The target was a hemerythrin HHE cation binding domain protein from Burkholderiales, possibly a single domain of a longer chain. Its binding site was mostly helical, with a hydrophobic patch bordered by charged side chains, many of them arginines and lysines.

Target sequence: MDIERFKQQHVQILQIIHRMRQLAAAGVAENASGLAREIRLMKSKVALHLSIENDILYPRLEKQADAQVARLAREYQEEMKTLASGFGHFVERWGAESAVGGDPEGFRRDCNTVLKALHRRIQRENTEFYPQVEAL

The starting design, a 67-residue minibinder: QKEDDFDEEMFEALFRIAINLIQRLSDAAEKLEKNGGNEEFEEEFYNLIGALEELLEYFEEFEKWLV

Predicted complex (target, then binder):
Amino acid sequence: MDIERFKQQHVQILQIIHRMRQLAAAGVAENASGLAREIRLMKSKVALHLSIENDILYPRLEKQADAQVARLAREYQEEMKTLASGFGHFVERWGAESAVGGDPEGFRRDCNTVLKALHRRIQRENTEFYPQVEAL
Amino acid sequence: QKEDDFDEEMFEALFRIAINLIQRLSDAAEKLEKNGGNEEFEEEFYNLIGALEELLEYFEEFEKWLV
């Protein structure tokens, strides 16, 4: 299975994460409009990425991979449920400029948590999971 | 290449994802029509267009089988 498109989607999500970190560092209240816009873009990118992984990648690995890779895929799927739920709540709470501007400190805390979780997950997929998929 | 088999399961999954995305595009277009000039609804619509364009790139891997 060619995973280069999965990695390209990761690059796009990481670019959004980078821009959000820069906007927040420059000032959440001053950049509330830009932050909300990036959140809505990230919602679209993450949703597509998760749909393709959940509907194509993980089912294939559970059927075709050896027991060790299949177990790893199930572990990644379980962790994804928590991440996806947390991300979904984040988008619902902060996807509007007025929400971000109305509580900048709450936004900063939630944003830091969600972006760290997404970044960590992407790195684990790129460095640990995807190499094992490529070896098949 | 020895692995030239058409991946029907991947194609069907991509197609189902596309149908779902098109349904969401239809919903977003309806919101935009009812709320013309709303920048957030307009942006949502175009973000979904971008997602559809990205999804279509996954179908490019099947072009050699469809020609």

All structures and outcomes were computed, not measured, with each mutation judged by how its modelled interface scored against that of the parent sequence, the best design up to that point.

The binder met the target with two helices. In the first candidate, p.Ile17Leu changed a helix 1 residue that rested against the target's Ser51 and Ile52. It scored below the parent sequence and was dropped. No reliable binding arrangement was predicted. Leucine is as large and as hydrophobic as isoleucine but branches farther from the backbone, so this spot was probably sensitive to shape.

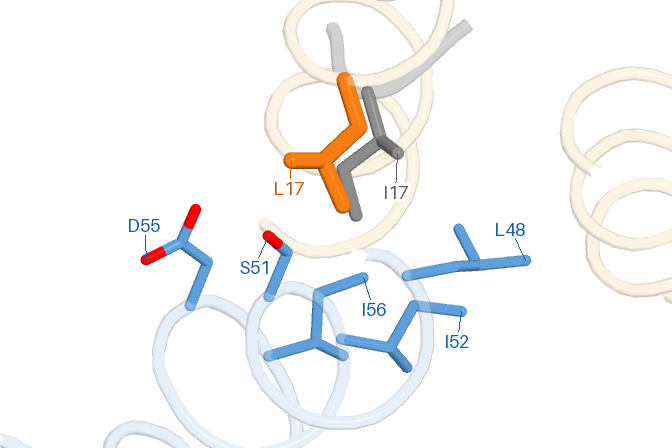
The p.Ile17Leu mutation beside target Leu48, Ser51, Ile52, Asp55 and Ile56, with the old side chain gray, the new one orange and target residues blue. Here and below, any dashes link polar atoms that lie close in one sampled model; the text goes by what most predictions agree on, which may be fewer bonds.

On helix 2, the binder's Tyr58 lay against target Arg5, Gln9 and Ile52 and hydrogen-bonded to Gln9. With p.Tyr58Ser, the design fell far below the parent sequence. Its placement on the target became uncertain, plausibly because serine's small side chain could not fill the space left by the ring.

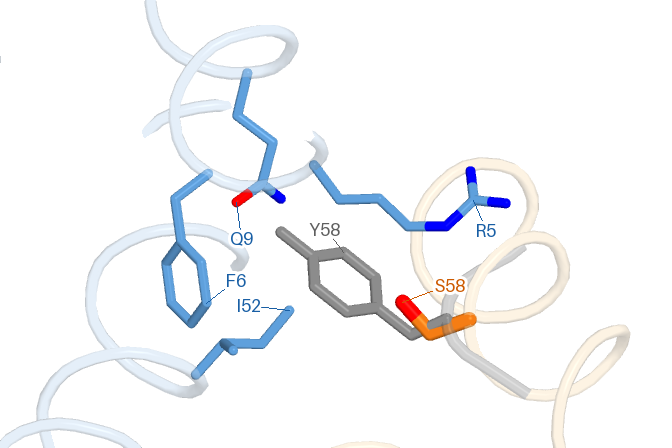
The p.Tyr58Ser variant laid onto the earlier pose, near target Arg5, Phe6, Gln9 and Ile52.

The same tyrosine, with its packing and hydrogen bond, was replaced in p.Tyr58Glu. This candidate also scored far below the parent sequence and could not be docked with confidence. Although glutamate might pair with the target's Arg5, it likely paid heavily for losing the ring and bringing a charge next to Ile52.

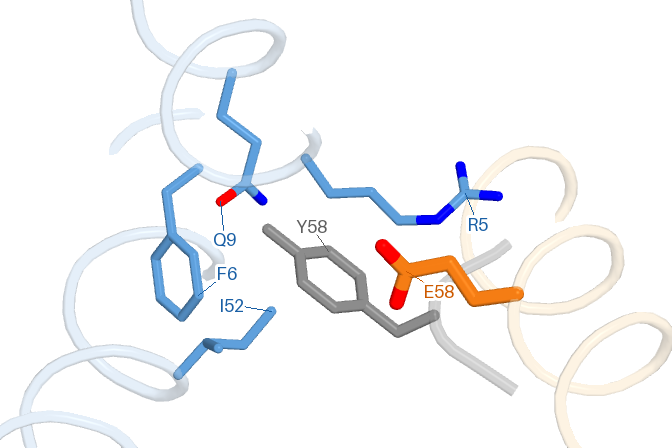
The p.Tyr58Glu variant superimposed on the earlier pose, with target Arg5, Phe6, Gln9 and Ile52.

Next, p.Ala51Tyr enlarged a helix 2 residue that only grazed target Ser44 and Leu48. The result lay far below the parent sequence, and no dependable complex emerged. A light contact need not mean spare room: alanine may have sat where the helices came too close for a ring.

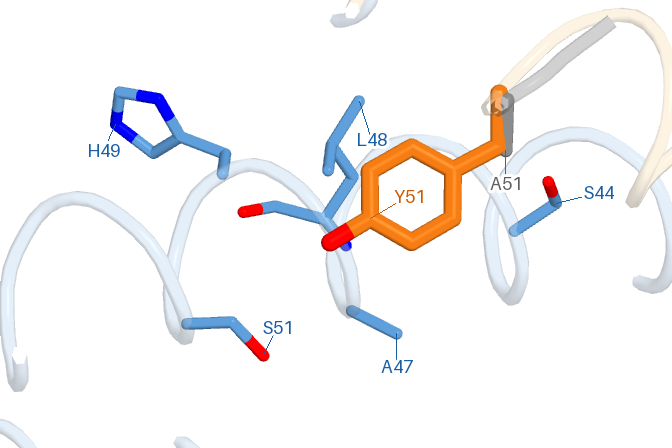
The p.Ala51Tyr variant placed on the earlier pose, beside target Ser44, Ala47, Leu48, His49 and Ser51.

The binder's Glu43, also on helix 2, leaned on target Arg37 and formed salt bridges with Arg37 and Arg40. The p.Glu43Met candidate scored level with the parent sequence and was not kept. Methionine merely brushed the arginines. Binder Glu40 also lost its bridge to target Arg40, and binder Glu54 its packing on target Gln9. These exposed bridges apparently contributed little on balance, perhaps because water competes well for surface charges.

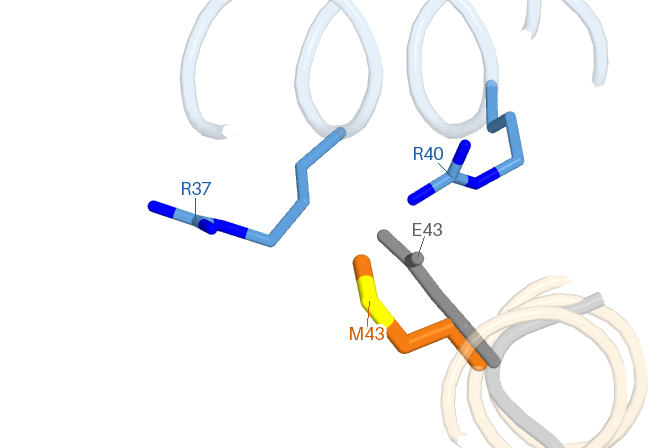
The p.Glu43Met mutation with target Arg37 and Arg40.

The p.Tyr58Phe mutation removed the hydroxyl from the ring that contacted target Arg5, Gln9 and Ile52. It scored above the starting design and became the parent sequence. The hydrogen bond to Gln9 disappeared, but phenylalanine kept the packing and also reached the target's Phe6. The ring thus seemed to be the useful part, and it may have settled among hydrophobic neighbours more easily without a polar tip.

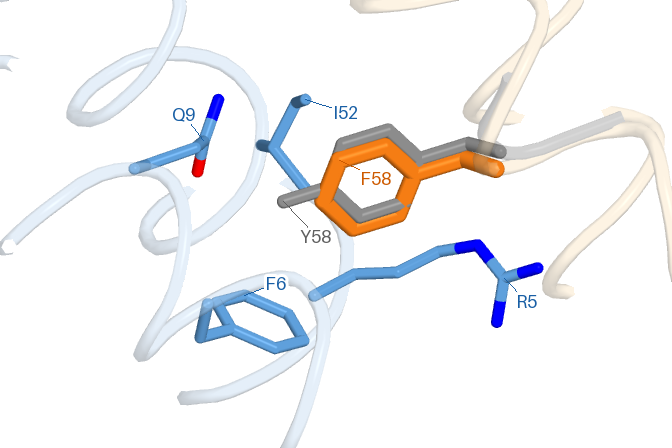
The p.Tyr58Phe mutation among target Arg5, Phe6, Gln9 and Ile52.

On helix 2, binder Glu54 hydrogen-bonded to target Gln9, touched Gln9 and Leu48, and formed a salt bridge with Lys45. After p.Glu54Thr the design scored about even with the parent sequence, which stayed in place. Threonine retained the packing but neither polar interaction, while binder Glu40 slipped off target Arg40. The polar links at position 54 therefore looked dispensable.

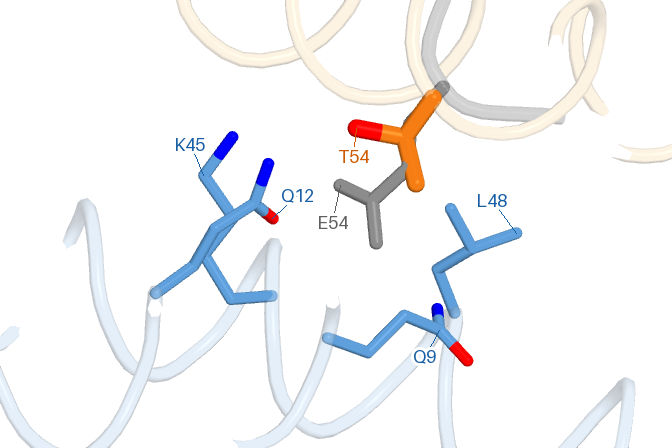
The p.Glu54Thr mutation near target Gln9, Gln12, Lys45 and Leu48.

In the new parent sequence, Glu43 lay against target Arg37 and paired with Arg40. Reversing its charge with p.Glu43Lys gave a candidate that scored below the parent sequence. Lysine hardly met Arg40, and packing was lost between binder Glu40 and target Arg40 and between binder Leu55 and target Ile52. Since neutral methionine had been tolerated, repulsion from the arginines was a likelier cause than the missing salt bridge.

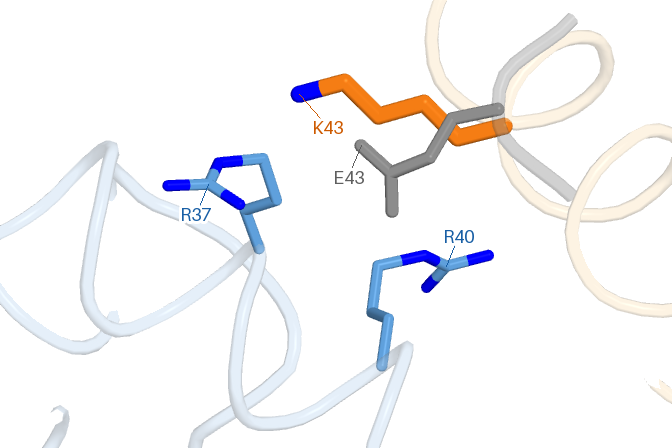
The p.Glu43Lys mutation facing target Arg37 and Arg40.

The p.Phe58Gln mutation replaced the ring nestled among target Arg5, Phe6, Gln9 and Ile52. It put the design far below the parent sequence, with no convincing placement on the target. A flexible polar amide was presumably a poor substitute for a broad nonpolar face.

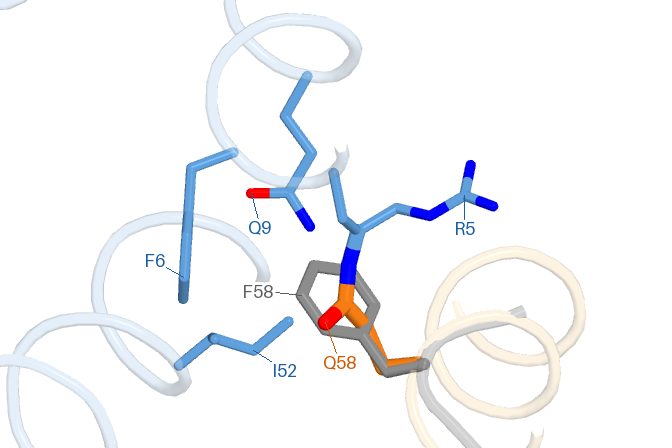
The p.Phe58Gln mutation with target Arg5, Phe6, Gln9 and Ile52.

Back on helix 1, Met10 rested on the target's Ile56, and p.Met10Asp put a short acid there. This candidate scored far below the parent sequence, and the predicted complex became unreliable. Covering a hydrophobic residue with a carboxylate means stripping water from a charge, a cost that the nearby target Arg60 apparently could not repay.

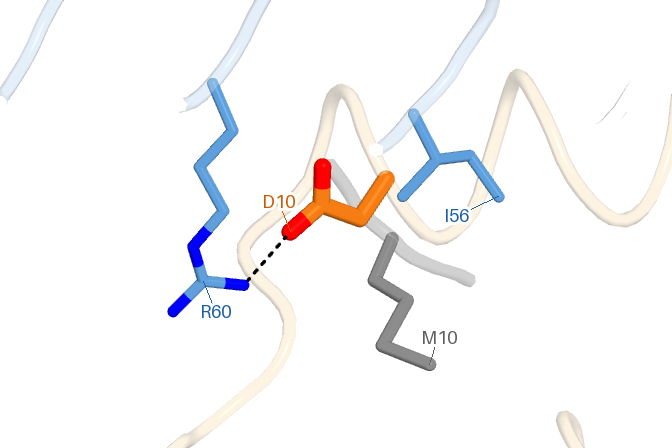
The p.Met10Asp mutation beside target Ile56 and Arg60.

With p.Phe58Ile, an aliphatic side chain replaced the ring that touched target Arg5, Phe6, Gln9 and Ile52. The design landed far below the parent sequence and had no trustworthy binding geometry. Hydrophobicity alone seemed insufficient, since isoleucine is shorter than phenylalanine and carries its bulk near the backbone.

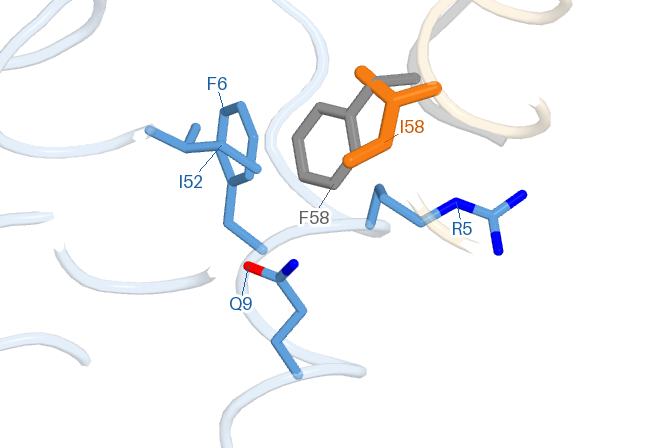
The p.Phe58Ile mutation amid target Arg5, Phe6, Gln9 and Ile52.

The p.Ile17His mutation returned to the binder residue lying on target Ser51 and Ile52. It scored far below the parent sequence. Histidine kept both contacts and even added a hydrogen bond to target Asp55, but binder Glu40 and Glu43 stopped packing on target Arg40 and Arg37, respectively. The local contacts did not explain so large a drop. Possibly a flat polar ring fitted poorly in a spot that had disfavored even leucine.

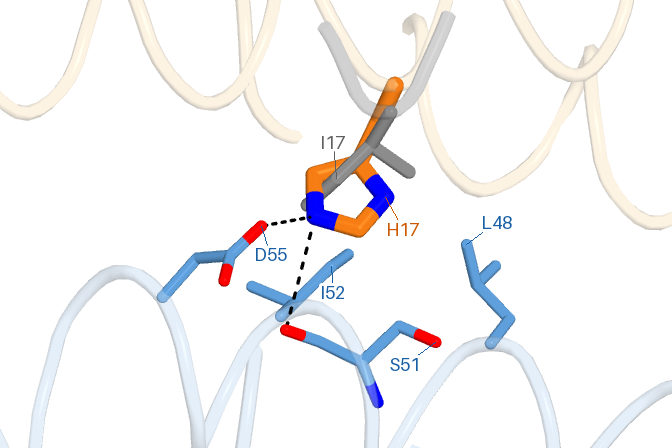
The p.Ile17His mutation near target Leu48, Ser51, Ile52 and Asp55.

In p.Phe58Met, a long, flexible side chain took over from the ring set against target Arg5, Phe6, Gln9 and Ile52. This candidate came in below the parent sequence, though by less than the glutamine and isoleucine versions had. Methionine reached all the same partners. Elsewhere, binder Glu43 gained a salt bridge to target Arg37, and binder Asn47 lost a backbone hydrogen bond with target Ser44. Methionine probably supplied the reach of phenylalanine without its rigid, flat surface.

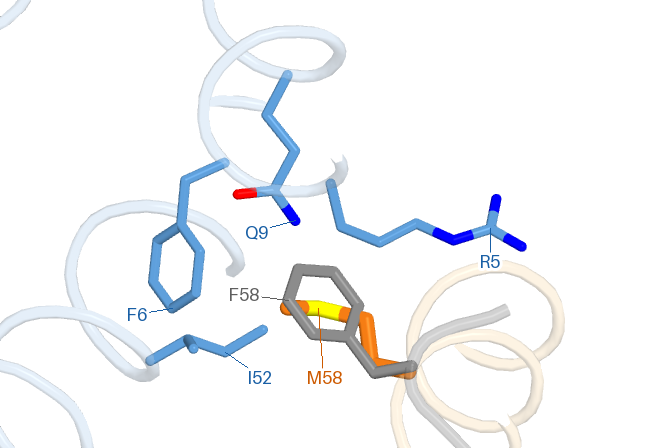
The p.Phe58Met mutation with target Arg5, Phe6, Gln9 and Ile52.

Near the start of helix 1, p.Glu3Phe altered a residue with no lasting contact to the target. The candidate roughly matched the parent sequence and was set aside. Phenylalanine found no steady partner either, which likely explained the indifference, although binder Glu60 lost its salt bridge to target Arg5.

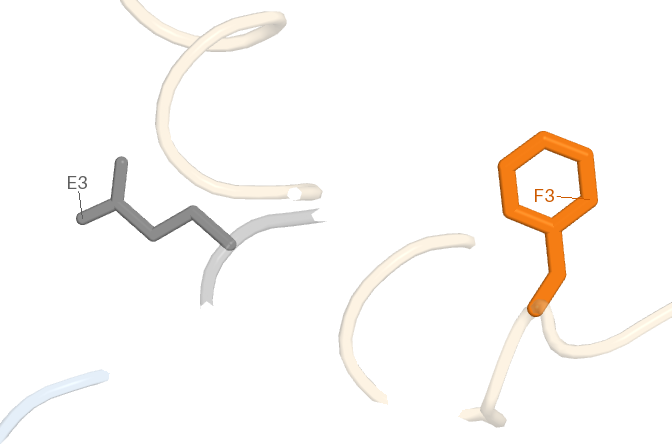
The p.Glu3Phe mutation, with the old binder laid onto the new pose and no target residue close enough to draw.

The p.Glu43Asp mutation shortened the acid that touched target Arg37 and paired with Arg40. It scored above the parent sequence and took its place, carrying Phe58 along. Aspartate bridged to both arginines and lay against Arg40. Binder Glu39 also joined in, packing on Arg37 and forming salt bridges with both. The shorter side chain may have let the two acids share the arginines, suggesting that the arrangement of charges mattered more than simply having an acid here.

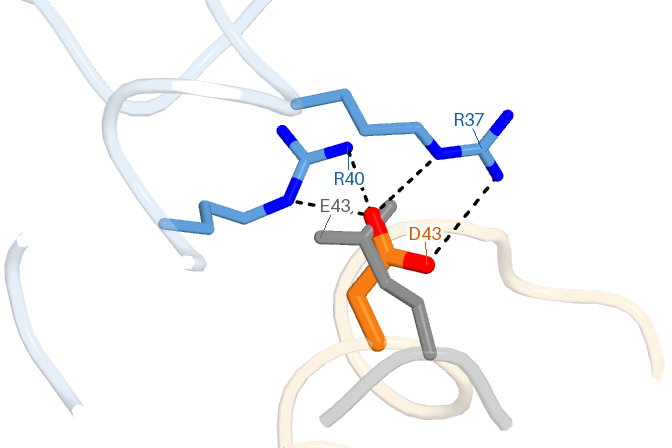
The p.Glu43Asp mutation beside target Arg37 and Arg40.

On helix 2, p.Glu53Val changed a residue that made no consistent contact with the target. It scored neither appreciably above nor below the parent sequence and was not retained. Valine also stayed clear of the target, so the swap presumably had little to act on.

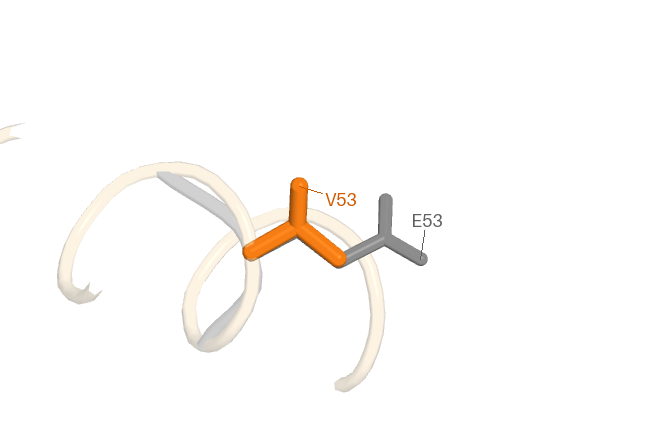
The p.Glu53Val mutation, with no target residue near enough to be shown.

The best design overall combined p.Tyr58Phe and p.Glu43Asp. It scored far above the starting design, and its interface was predicted with confidence.

Final sequence: QKEDDFDEEMFEALFRIAINLIQRLSDAAEKLEKNGGNEEFEDEFYNLIGALEELLEFFEEFEKWLV

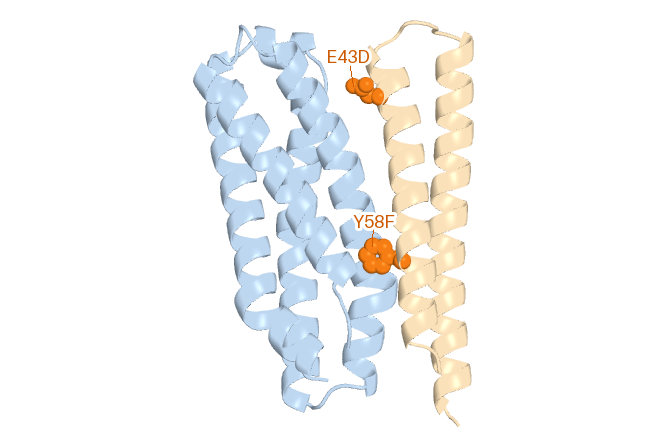
The final complex, with the target pale blue, the binder pale orange and the side chains that differ from the start as orange spheres.

Taken together, the predictions favored a closely fitted hydrophobic core. Binder position 58 was best served by phenylalanine, against target Arg5, Phe6, Gln9 and Ile52. Position 17 favored isoleucine over target Ser51 and Ile52, position 10 favored nonpolar methionine on target Ile56, and position 51 favored small alanine over tyrosine. In the final model, binder Leu14, Leu55, Phe62 and Trp65 extended this packing, though none was tested by mutation.

At the rim, the predictions favored aspartate at binder position 43, working with Glu39 against target Arg37 and Arg40, while positions 3, 53 and 54 tolerated the changes tried. They argued against losing the ring at 58, reshaping the side chain at 17, placing an acid at 10, adding a bulky ring at 51, or turning a positive charge toward the arginines at 43.